# Reading a minibinder interface with an SMI1/KNR4 family protein

Target, an SMI1/KNR4 family protein from Gammaproteobacteria (possibly a single domain): MRELAELGIYYQNCVIERPIPSLDEIAEFQARQGVTLPADYLQFLRTVNGGAPTLNFFENDEAAFAIEAFHYLALENDPDDSYSIAVASEWPCEELGRKVIAIAGDGSGDQLIIDPSLGPEVRLWRHDDGSEPEILAPSFEALLAGLKPDPEEDE

Starting minibinder, 64 residues: MLTRKQAYLKKYRIAKKANKYIEELSKELGKNDKNIDKVLRLVFEKYPYEEYEERYIIQKFKSG

This is the structural model for those sequences.
């Protein structure tokens, strides 16, 4: 897995540093959500629980996504906190009619998700069209490895 | 005609400007709940719906 220090994780405004979840908390979260999450993503949560990456931009041949923040895992959630995994997942779950886990957002409504019924791929869910989520990266580890600087700062 | 990636980047750049504007509104108006409707109106008037979801605007305004 890519060195997490390279990502430049920071906390500002709505993006607040959250406690690292214990193994018991992760197990309880998965049980409450009815899912089994990929090991690379769970390993990430055990080292960085939420937060804004400075290296935030991912693209492949067909699509791009700029991460505002990784969502955080918590067992107790403010229902108005759209940065928690549990709260953020509600919208794509409702639209898709199936259980998915929202792992990051771009701050405007689009999200990265994992669909445990399909596999470990990181998929792009667009809040404003009815398209099926498309594969953005083959795994969470691959997503992290491909993150690069914000494209707006390169202008 | 914009490619799919170019269209996304355009929306993303607008969203970043909107986030900064919300931060300015929070500082100017204060984090009072009675200002939420005003903030939503101002943000949507300046940055159309396709760039933002209401719950993110409220979250950002309240966090200031």
């Amino acid at each position: 897995m890519r060195e997490l220090a390279e990502l430049g994780i920071y906390y500002q405004n709505c993006v607040i540093e959250r406690p690292i979840p214990s193994l018991d908390e992760i197990a309880e979260f998965q049980a409450r959500q009815g899912v089994t999450l990929p090991a690379d993503y769970l390993q990430f949560l055990r080292t960085v629980n939420g937060g804004a990456p400075t290296l935030n931009f991912f693209e492949n041949d067909e699509a791009a996504f700029a991460i505002e923040a990784f969502h955080y895992l918590a067992l107790e959630n403010d229902p108005d906190d759209s940065y928690s995994i549990a709260v953020a997942s509600e919208w794509p779950c409702e639209e898709l009619g199936r259980k998915v886990i929202a792992i990051a957002g771009d701050g405007s409504g689009d999200q990265l998700i994992i669909d445990p019924s399909l596999g470990p791929e990181v998929r792009l869910w667009r809040h404003d069209d009815g398209s099926e989520p498309e594969i953005l990266a083959p795994s969470f580890e691959a997503l992290l490895a491909g993150l690069k600087p914000d494209p707006e700062e390169d202008e | 005609m914009l490619t799919r990636k170019q269209a996304y980047l355009k929306k993303y750049r607008i969203a970043k400007k909107a986030n900064k504007y919300i931060e300015e509104l929070s500082k100017e108006l204060g984090k009072n709940d009675k200002n939420i409707d005003k903030v939503l109106r101002l943000v949507f008037e300046k940055y159309p719906y396709e760039e933002y979801e209401e719950r993110y605007i409220i979250q950002k305004f309240k966090s200031g």

The site on the target is rich in acidic residues, including E59, E68, D80, E94, D128, E134 and D150. Among them lie the aromatic rings of F57, Y83 and W91, a strand running through A64, F65 and A66, and a loop from D106 to D110. The binder's first helix lies along the A64–A66 strand and reaches toward D150, while its third helix faces W91, Y83 and the G107–G109 part of the loop.

All structures and outcomes here come from computation on modelled interfaces, and none has been measured. Each variant is compared with the parent sequence, meaning the best design up to that point.

## K11→N, R13→Y and A15→Y

With K11→N, R13→Y and A15→Y, is binding to the target tightened or loosened?

Prediction: greatly loosened, by the look of it.

In the parent's first helix, R13 forms a salt bridge with the target's E155, while K11 and A15 only graze its D128 and S108. The variant cannot be placed reliably on the target. Removing positive charges beside an acidic surface may hurt, as may crowding the loop with tyrosine, but the causes cannot be separated. The parent stays.

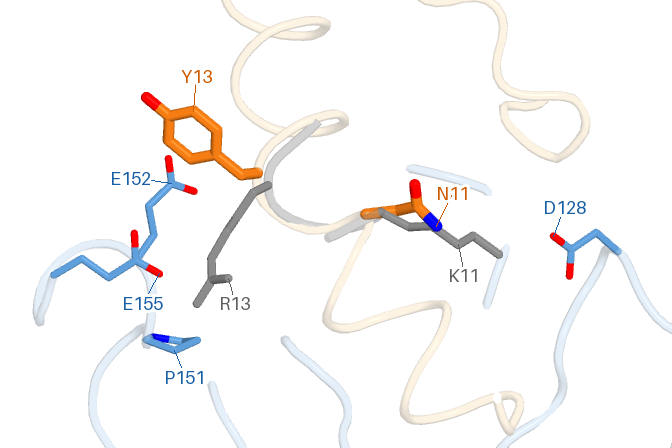
R13→Y and K11→N laid onto the parent's pose near target D128, P151, E152 and E155, with old side chains gray, new ones orange and target residues blue. Throughout, dashed lines are the polar contacts of just the one model drawn; the text follows the consensus of the predictions, so the two can differ.

## Y12→F and E53→M

Would the Y12→F, E53→M variant bind better or worse than the parent sequence?

Prediction: worse.

Binder Y12 hydrogen-bonds to the target's N56 and D150. Phenylalanine lacks the hydroxyl and keeps only the contact with target A66. In the third helix, M53 settles against target S108 and G109, giving up E53's contact with W91 and its backbone bond to S108. Either loss could matter, and neither mutation is kept.

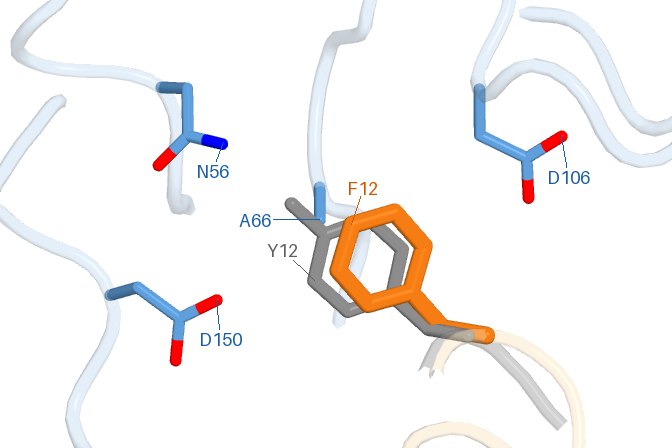
Y12→F beside target N56, A66, D106 and D150.

## Y56→K and S63→K

Is binding lower or higher after Y56→K and S63→K?

Prediction: lower.

Binder Y56 lies across the target's S82 and G107–G109, whereas lysine only brushes G109. Position 63 touches target C14 with either side chain. The lost loop contact is the likelier cause, since a flexible lysine covers backbone poorly, though the pair is tested together. The parent is unchanged.

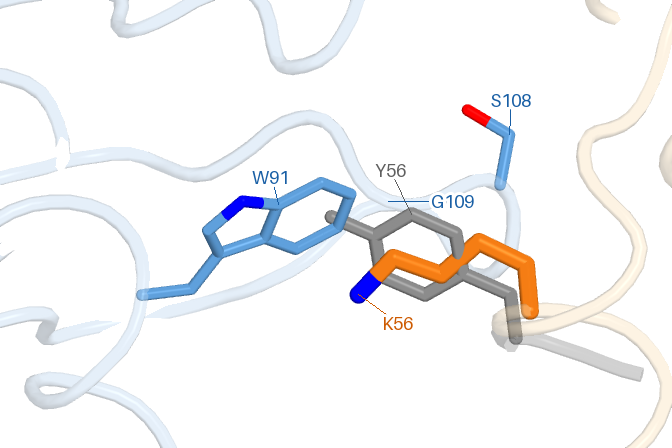
Y56→K near target W91, S108 and G109, with the old binder laid onto the new pose.

## K60→I

What is the verdict on K60→I: tighter, looser or the same binding?

Prediction: looser.

From the third helix, K60 makes a salt bridge with target E68 and hydrogen bonds to Y83 and the G107 backbone. Isoleucine can do none of this and hardly reaches target C14. This lone mutation suggests that the spot wants a long, positively charged donor. Lysine stays.

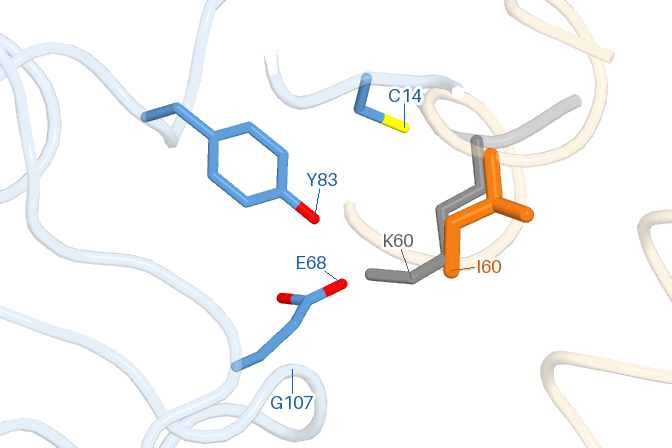
K60→I among target C14, E68, Y83 and G107.

## Y12→A and R55→H

Do Y12→A and R55→H tighten or loosen binding?

Prediction: they appear to loosen it.

A12 touches target D106 but loses the tyrosine's bonds to N56 and D150. H55 keeps little of the arginine's contact with target W91. Binder Y8 also leaves the target's A64–A66 strand for R126 and D129, which suggests that the first helix shifts. Both mutations are dropped.

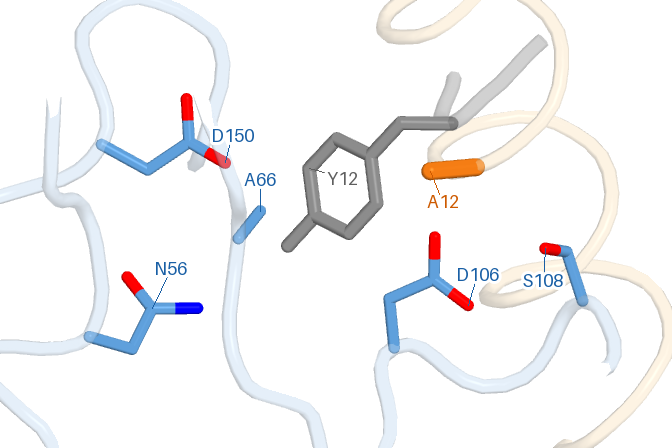
Y12→A with target N56, A66, D106, S108 and D150.

## Y52→K, E53→T and Q59→W

Would Y52→K, E53→T and Q59→W together bind better or worse than the parent?

Prediction: better.

All three sit in the third helix. Y52 only skims the target's G107 and S108, whereas K52 pairs with its E95 and leans on D128. T53 trades contacts with target W91 and S108 for a hydrogen bond to H127. W59 replaces a loosely engaged glutamine with a broad ring against target S82, A88 and W91. Binder R55 also gains a salt bridge to target E94.

Better charge matching and more buried surface could both contribute. All three mutations enter the parent sequence.

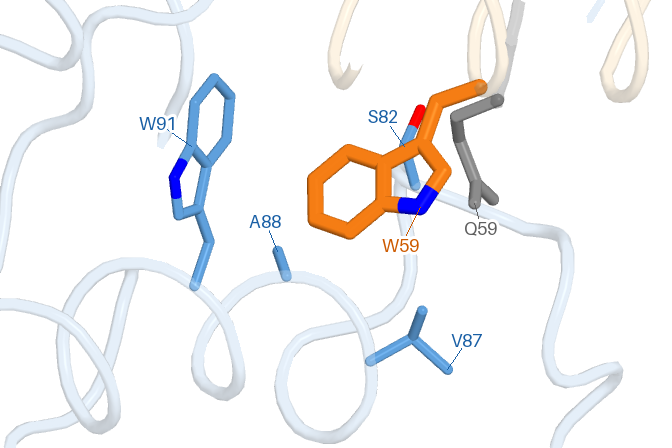
Q59→W near target S82, V87, A88 and W91, with the old binder laid onto the new pose.

## E23→R and K60→R

After E23→R and K60→R, is binding lower or higher?

Prediction: higher.

In the first helix, R23 rests against target N13, which glutamate scarcely reaches. R60 keeps the links to target E68 and Y83 and also lies against Y83, as a flat guanidinium group readily can. Replacing an acid with a base may also suit this acidic target. The credit cannot be divided, and both mutations are carried forward.

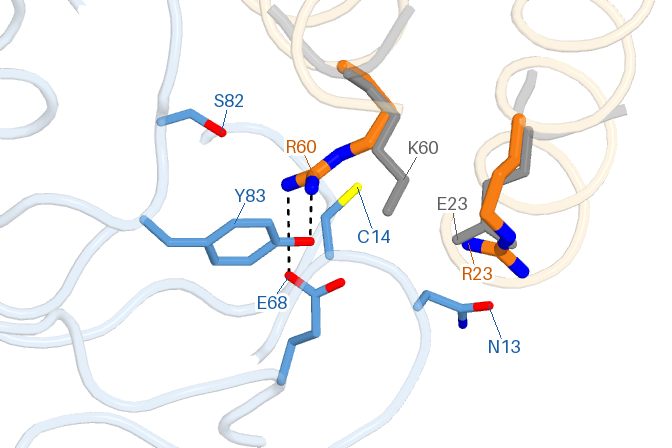
K60→R and E23→R with target N13, C14, E68, S82 and Y83.

## R23→E, W59→F and R60→K

What is the verdict on R23→E, W59→F and R60→K: tighter, looser or the same?

Prediction: much looser.

E23 hydrogen-bonds to target N13, and K60 keeps its bonds to E68 and Y83 but no longer lies against the ring. F59 leaves the target's V87, A88 and W91 for the D80–Y83 loop. Undoing the previous gain probably explains part of the drop, and the smaller ring may add to it. The parent stands.

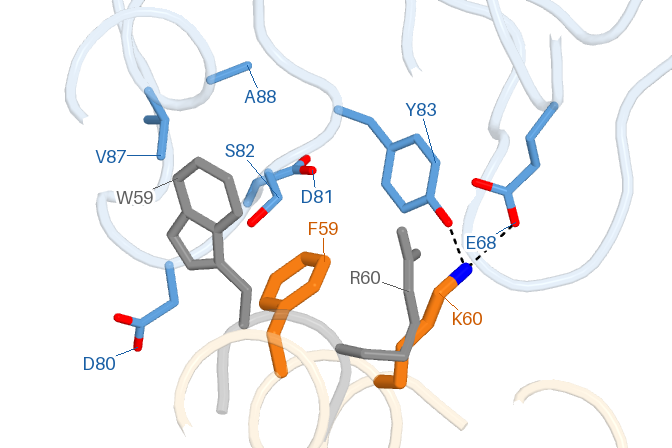
W59→F and R60→K with target E68, D80–Y83, V87 and A88.

## R23→M

With R23→M, is binding tightened or loosened?

Prediction: sharply loosened, it seems.

Methionine touches target C14 in place of N13. That small exchange does not explain so large a drop. The lost positive charge may matter near an acidic surface, although R23 has no salt bridge in the parent. Arginine is retained.

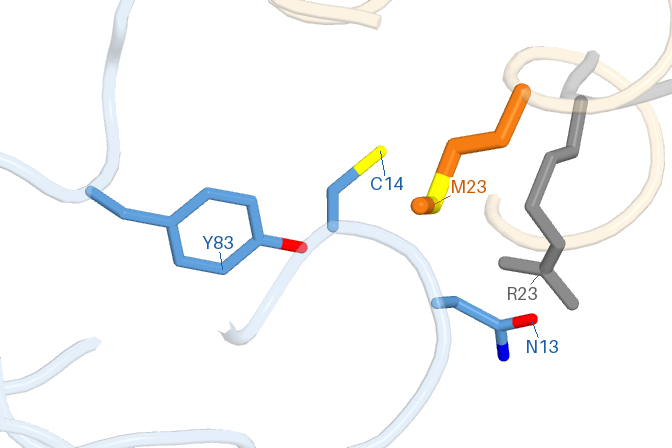
R23→M beside target N13, C14 and Y83.

## K52→Y, W59→Q and R60→K

Would the variant with K52→Y, W59→Q and R60→K bind better or worse than its parent?

Prediction: far worse.

Each mutation restores a starting residue. Y52 loses the hold on target D128, Q59 retains only S82 from the tryptophan's patch, and K60 bonds to target Y83 without resting on it. Binder T53 also loses its bond to target H127. The three parent residues appear valuable as a group, and they stay.

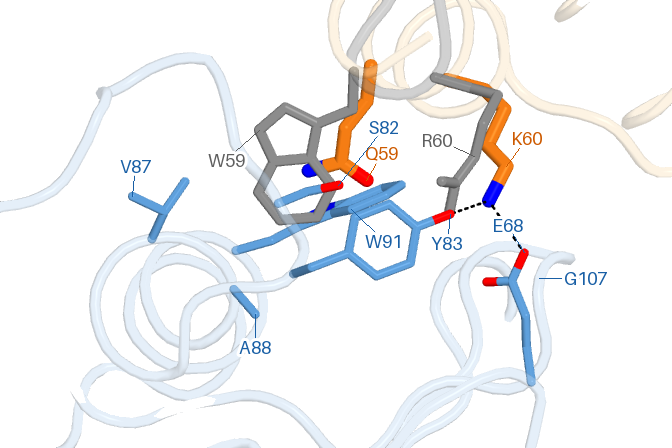
W59→Q and R60→K with target E68, S82, Y83, V87, A88, W91 and G107.

## R4→F, K16→Y and R55→A

Is binding lower or higher following R4→F, K16→Y and R55→A?

Prediction: much lower.

In the parent, R4 pairs with target E134 and R55 with E94, while K16 hovers near the target's acidic tail. The variant removes all these charges and has no dependable modelled pose, so new contacts cannot be read. Weaker electrostatic attraction is a reasonable guess. Nothing is carried forward.

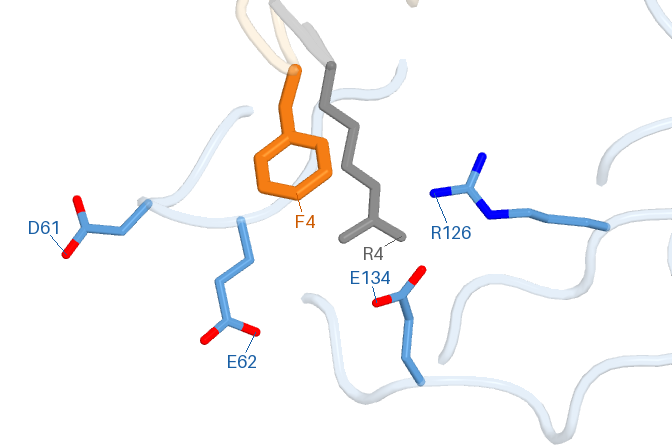
R4→F near target D61, E62, R126 and E134.

## R55→H

What is the verdict on R55→H alone: tighter, looser or the same?

Prediction: far looser.

R55 lays its long side chain against target W91 and ends in a salt bridge with E94. Histidine, shorter and mostly neutral, holds no lasting contact. Reach and charge both seem to matter here, which also fits the earlier variants carrying H55 or A55. The parent keeps R55.

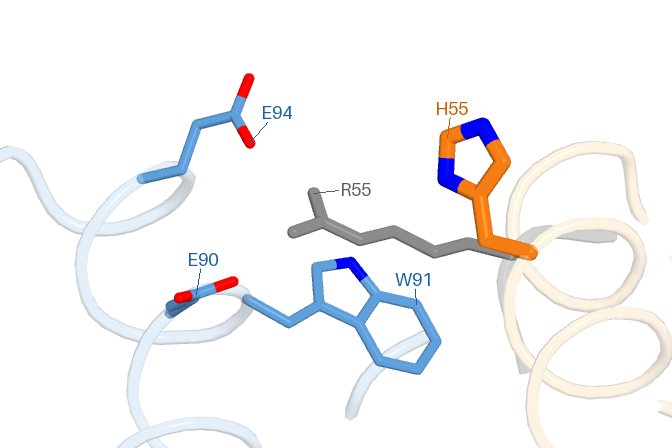
R55→H beside target E90, W91 and E94.

## Y8→T

Does Y8→T tighten or loosen binding?

Prediction: it looks to loosen it greatly.

Binder Y8 covers the target's A64 and F65 and hydrogen-bonds to D106 and the A66 backbone. Threonine bonds to target R126 instead. Binder R4 finds new partners, and Y12 loses its bond to target N56. The tyrosine probably holds the first helix in place, and it remains.

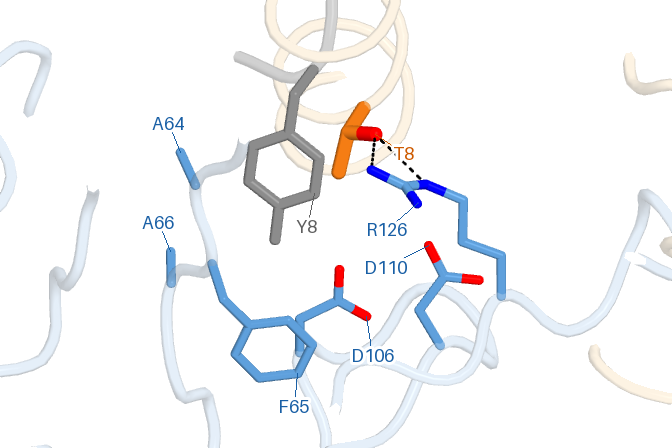
Y8→T with target A64–A66, D106, D110 and R126.

## R4→E and Y56→F

Would R4→E with Y56→F bind better or worse than the parent?

Prediction: neither; about the same.

E4 gives up the salt bridge to target E134 and the bond to the E62 backbone, but removes a like-charge encounter with target R126. F56 keeps the contacts with target W91 and G107–G109 while losing the hydrogen bond to G107. Binder R23 gains links to target E68 and Y83. Gains and losses may cancel, and the parent is retained.

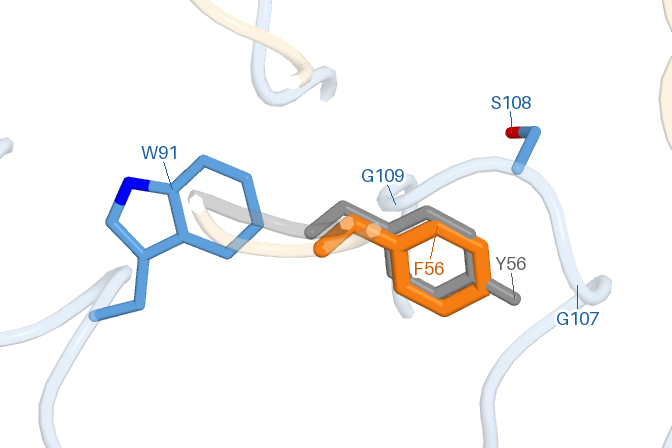
Y56→F against target W91 and G107–G109.

## R60→Q and K62→Y

Is binding lower or higher with R60→Q and K62→Y?

Prediction: much lower.

Q60 loses the salt bridge to target E68 and only grazes Y83. Nearby in the third helix, Y62 still touches target D80 but cannot pair with its charge as lysine does. The result fits the earlier cost of a neutral residue at position 60, though both mutations may contribute. Neither is adopted.

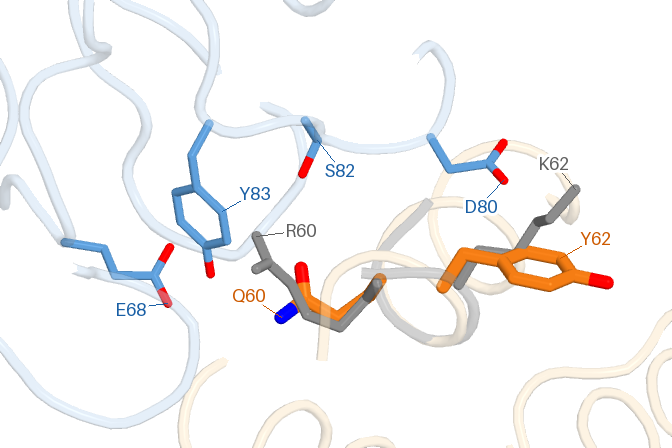
R60→Q and K62→Y with target E68, D80, S82 and Y83.

## L9→I

What is the verdict on L9→I: tighter, looser or the same?

Prediction: essentially the same.

Both side chains sit against the target's F57 and P151. This hydrophobic patch under the first helix seems indifferent to where the side chain branches. With no gain, L9 stays.

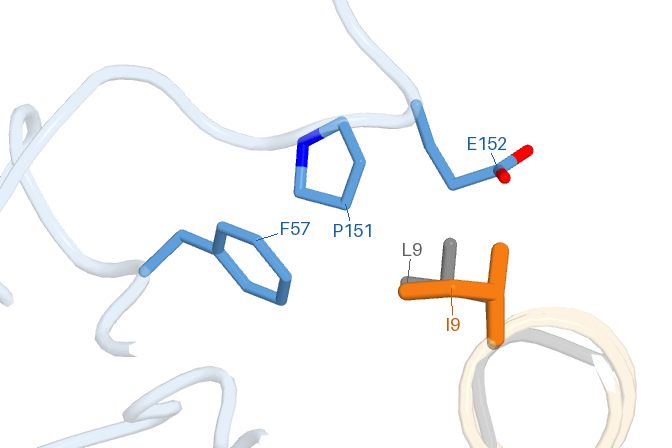
L9→I beside target F57, P151 and E152.

## Y8→T, R23→L and R55→Y

With Y8→T, R23→L and R55→Y, is binding tightened or loosened?

Prediction: heavily loosened, by all appearances.

T8 again abandons the target's A64–A66 strand for R126. L23 still touches target N13 but carries no charge, and Y55 holds neither W91 nor E94 of the target. Each position has already proved sensitive when mutated alone, so any of them could be responsible. The parent is unchanged.

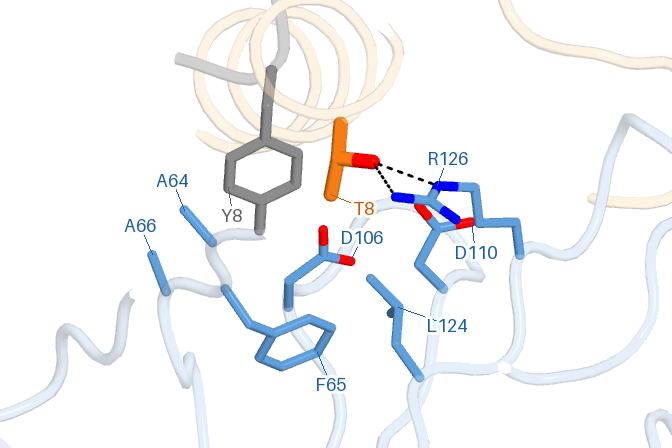
Y8→T with target A64–A66, D106, D110, L124 and R126.

## A15→G, K16→R and R23→I

Would the A15→G, K16→R, R23→I variant bind better or worse than the parent?

Prediction: worse.

R16 gains a salt bridge to target D150, which K16 only approaches. However, G15 loses most of alanine's contact with target S108, I23 lets go of target N13, and binder N19 switches from the target's G107 backbone to E68. Glycine also tends to destabilize helices. These costs seem to outweigh the new bridge, and all three mutations are discarded.

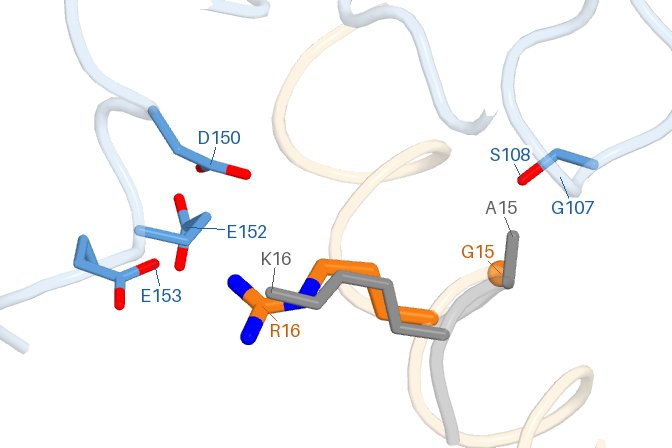
K16→R and A15→G with target G107, S108, D150, E152 and E153.

## Y56→N

Is binding lower or higher after Y56→N?

Prediction: higher.

Y56 lies against target W91 and the loop, hydrogen-bonding to the G107 backbone. Asparagine stays against W91, S108 and G109, and bonds to the backbone of G107, S108 and G109 alike. Binder K52 gains a bond to the target's D128 backbone, though R60 no longer rests on Y83. A compact amide apparently matches this exposed backbone better than a ring or a long lysine does. The mutation is kept.

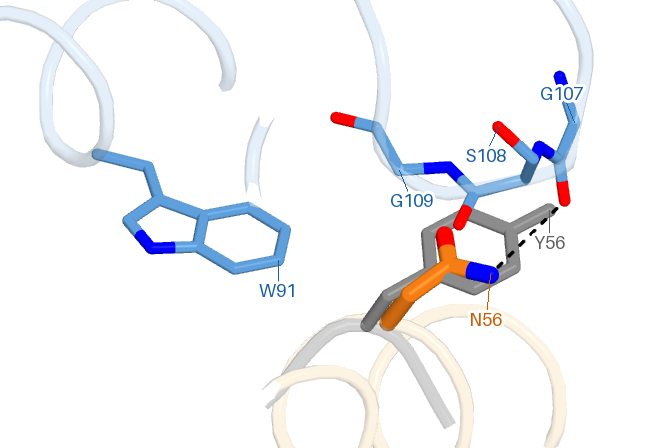
Y56→N against target W91 and G107–G109.

## The resulting design

The best design overall combines E23→R, Y52→K, E53→T, Y56→N, Q59→W and K60→R. Its modelled interface is confident, and it is predicted to bind far better than the starting design.

Final sequence: MLTRKQAYLKKYRIAKKANKYIRELSKELGKNDKNIDKVLRLVFEKYPYEEKTERNIIWRFKSG

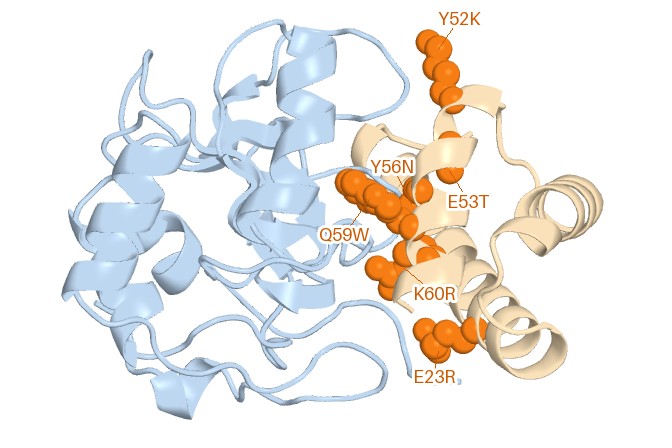
The whole final complex, with the target pale blue, the binder pale orange and side chains that differ from the start as orange spheres.

## What this target wants

On the binder's first helix, the predictions favor tyrosine at position 8, covering the target's A64–A66 strand, and at position 12, bonding to target N56 and D150, although Y12 is only tested alongside other mutations. Position 9 accepts leucine or isoleucine against target F57. Position 23 prefers arginine, for reasons its contacts leave unclear.

On the third helix, they favor arginine at 55 for target W91 and E94, asparagine at 56 for the target's G107–G109 backbone, and a long basic residue at 60 for target E68 and Y83. Binder K52, T53 and W59 help as a group, with the tryptophan filling the patch beside target A88 and W91.

The predictions argue against shrinking Y8, putting neutral residues at 23, 55 or 60, or stripping several positive charges at once. Charge seems to depend on placement, however: the variant with lysine at 56 and 63 fares worse, while one that reverses the charge at 4, near the target's R126, holds level.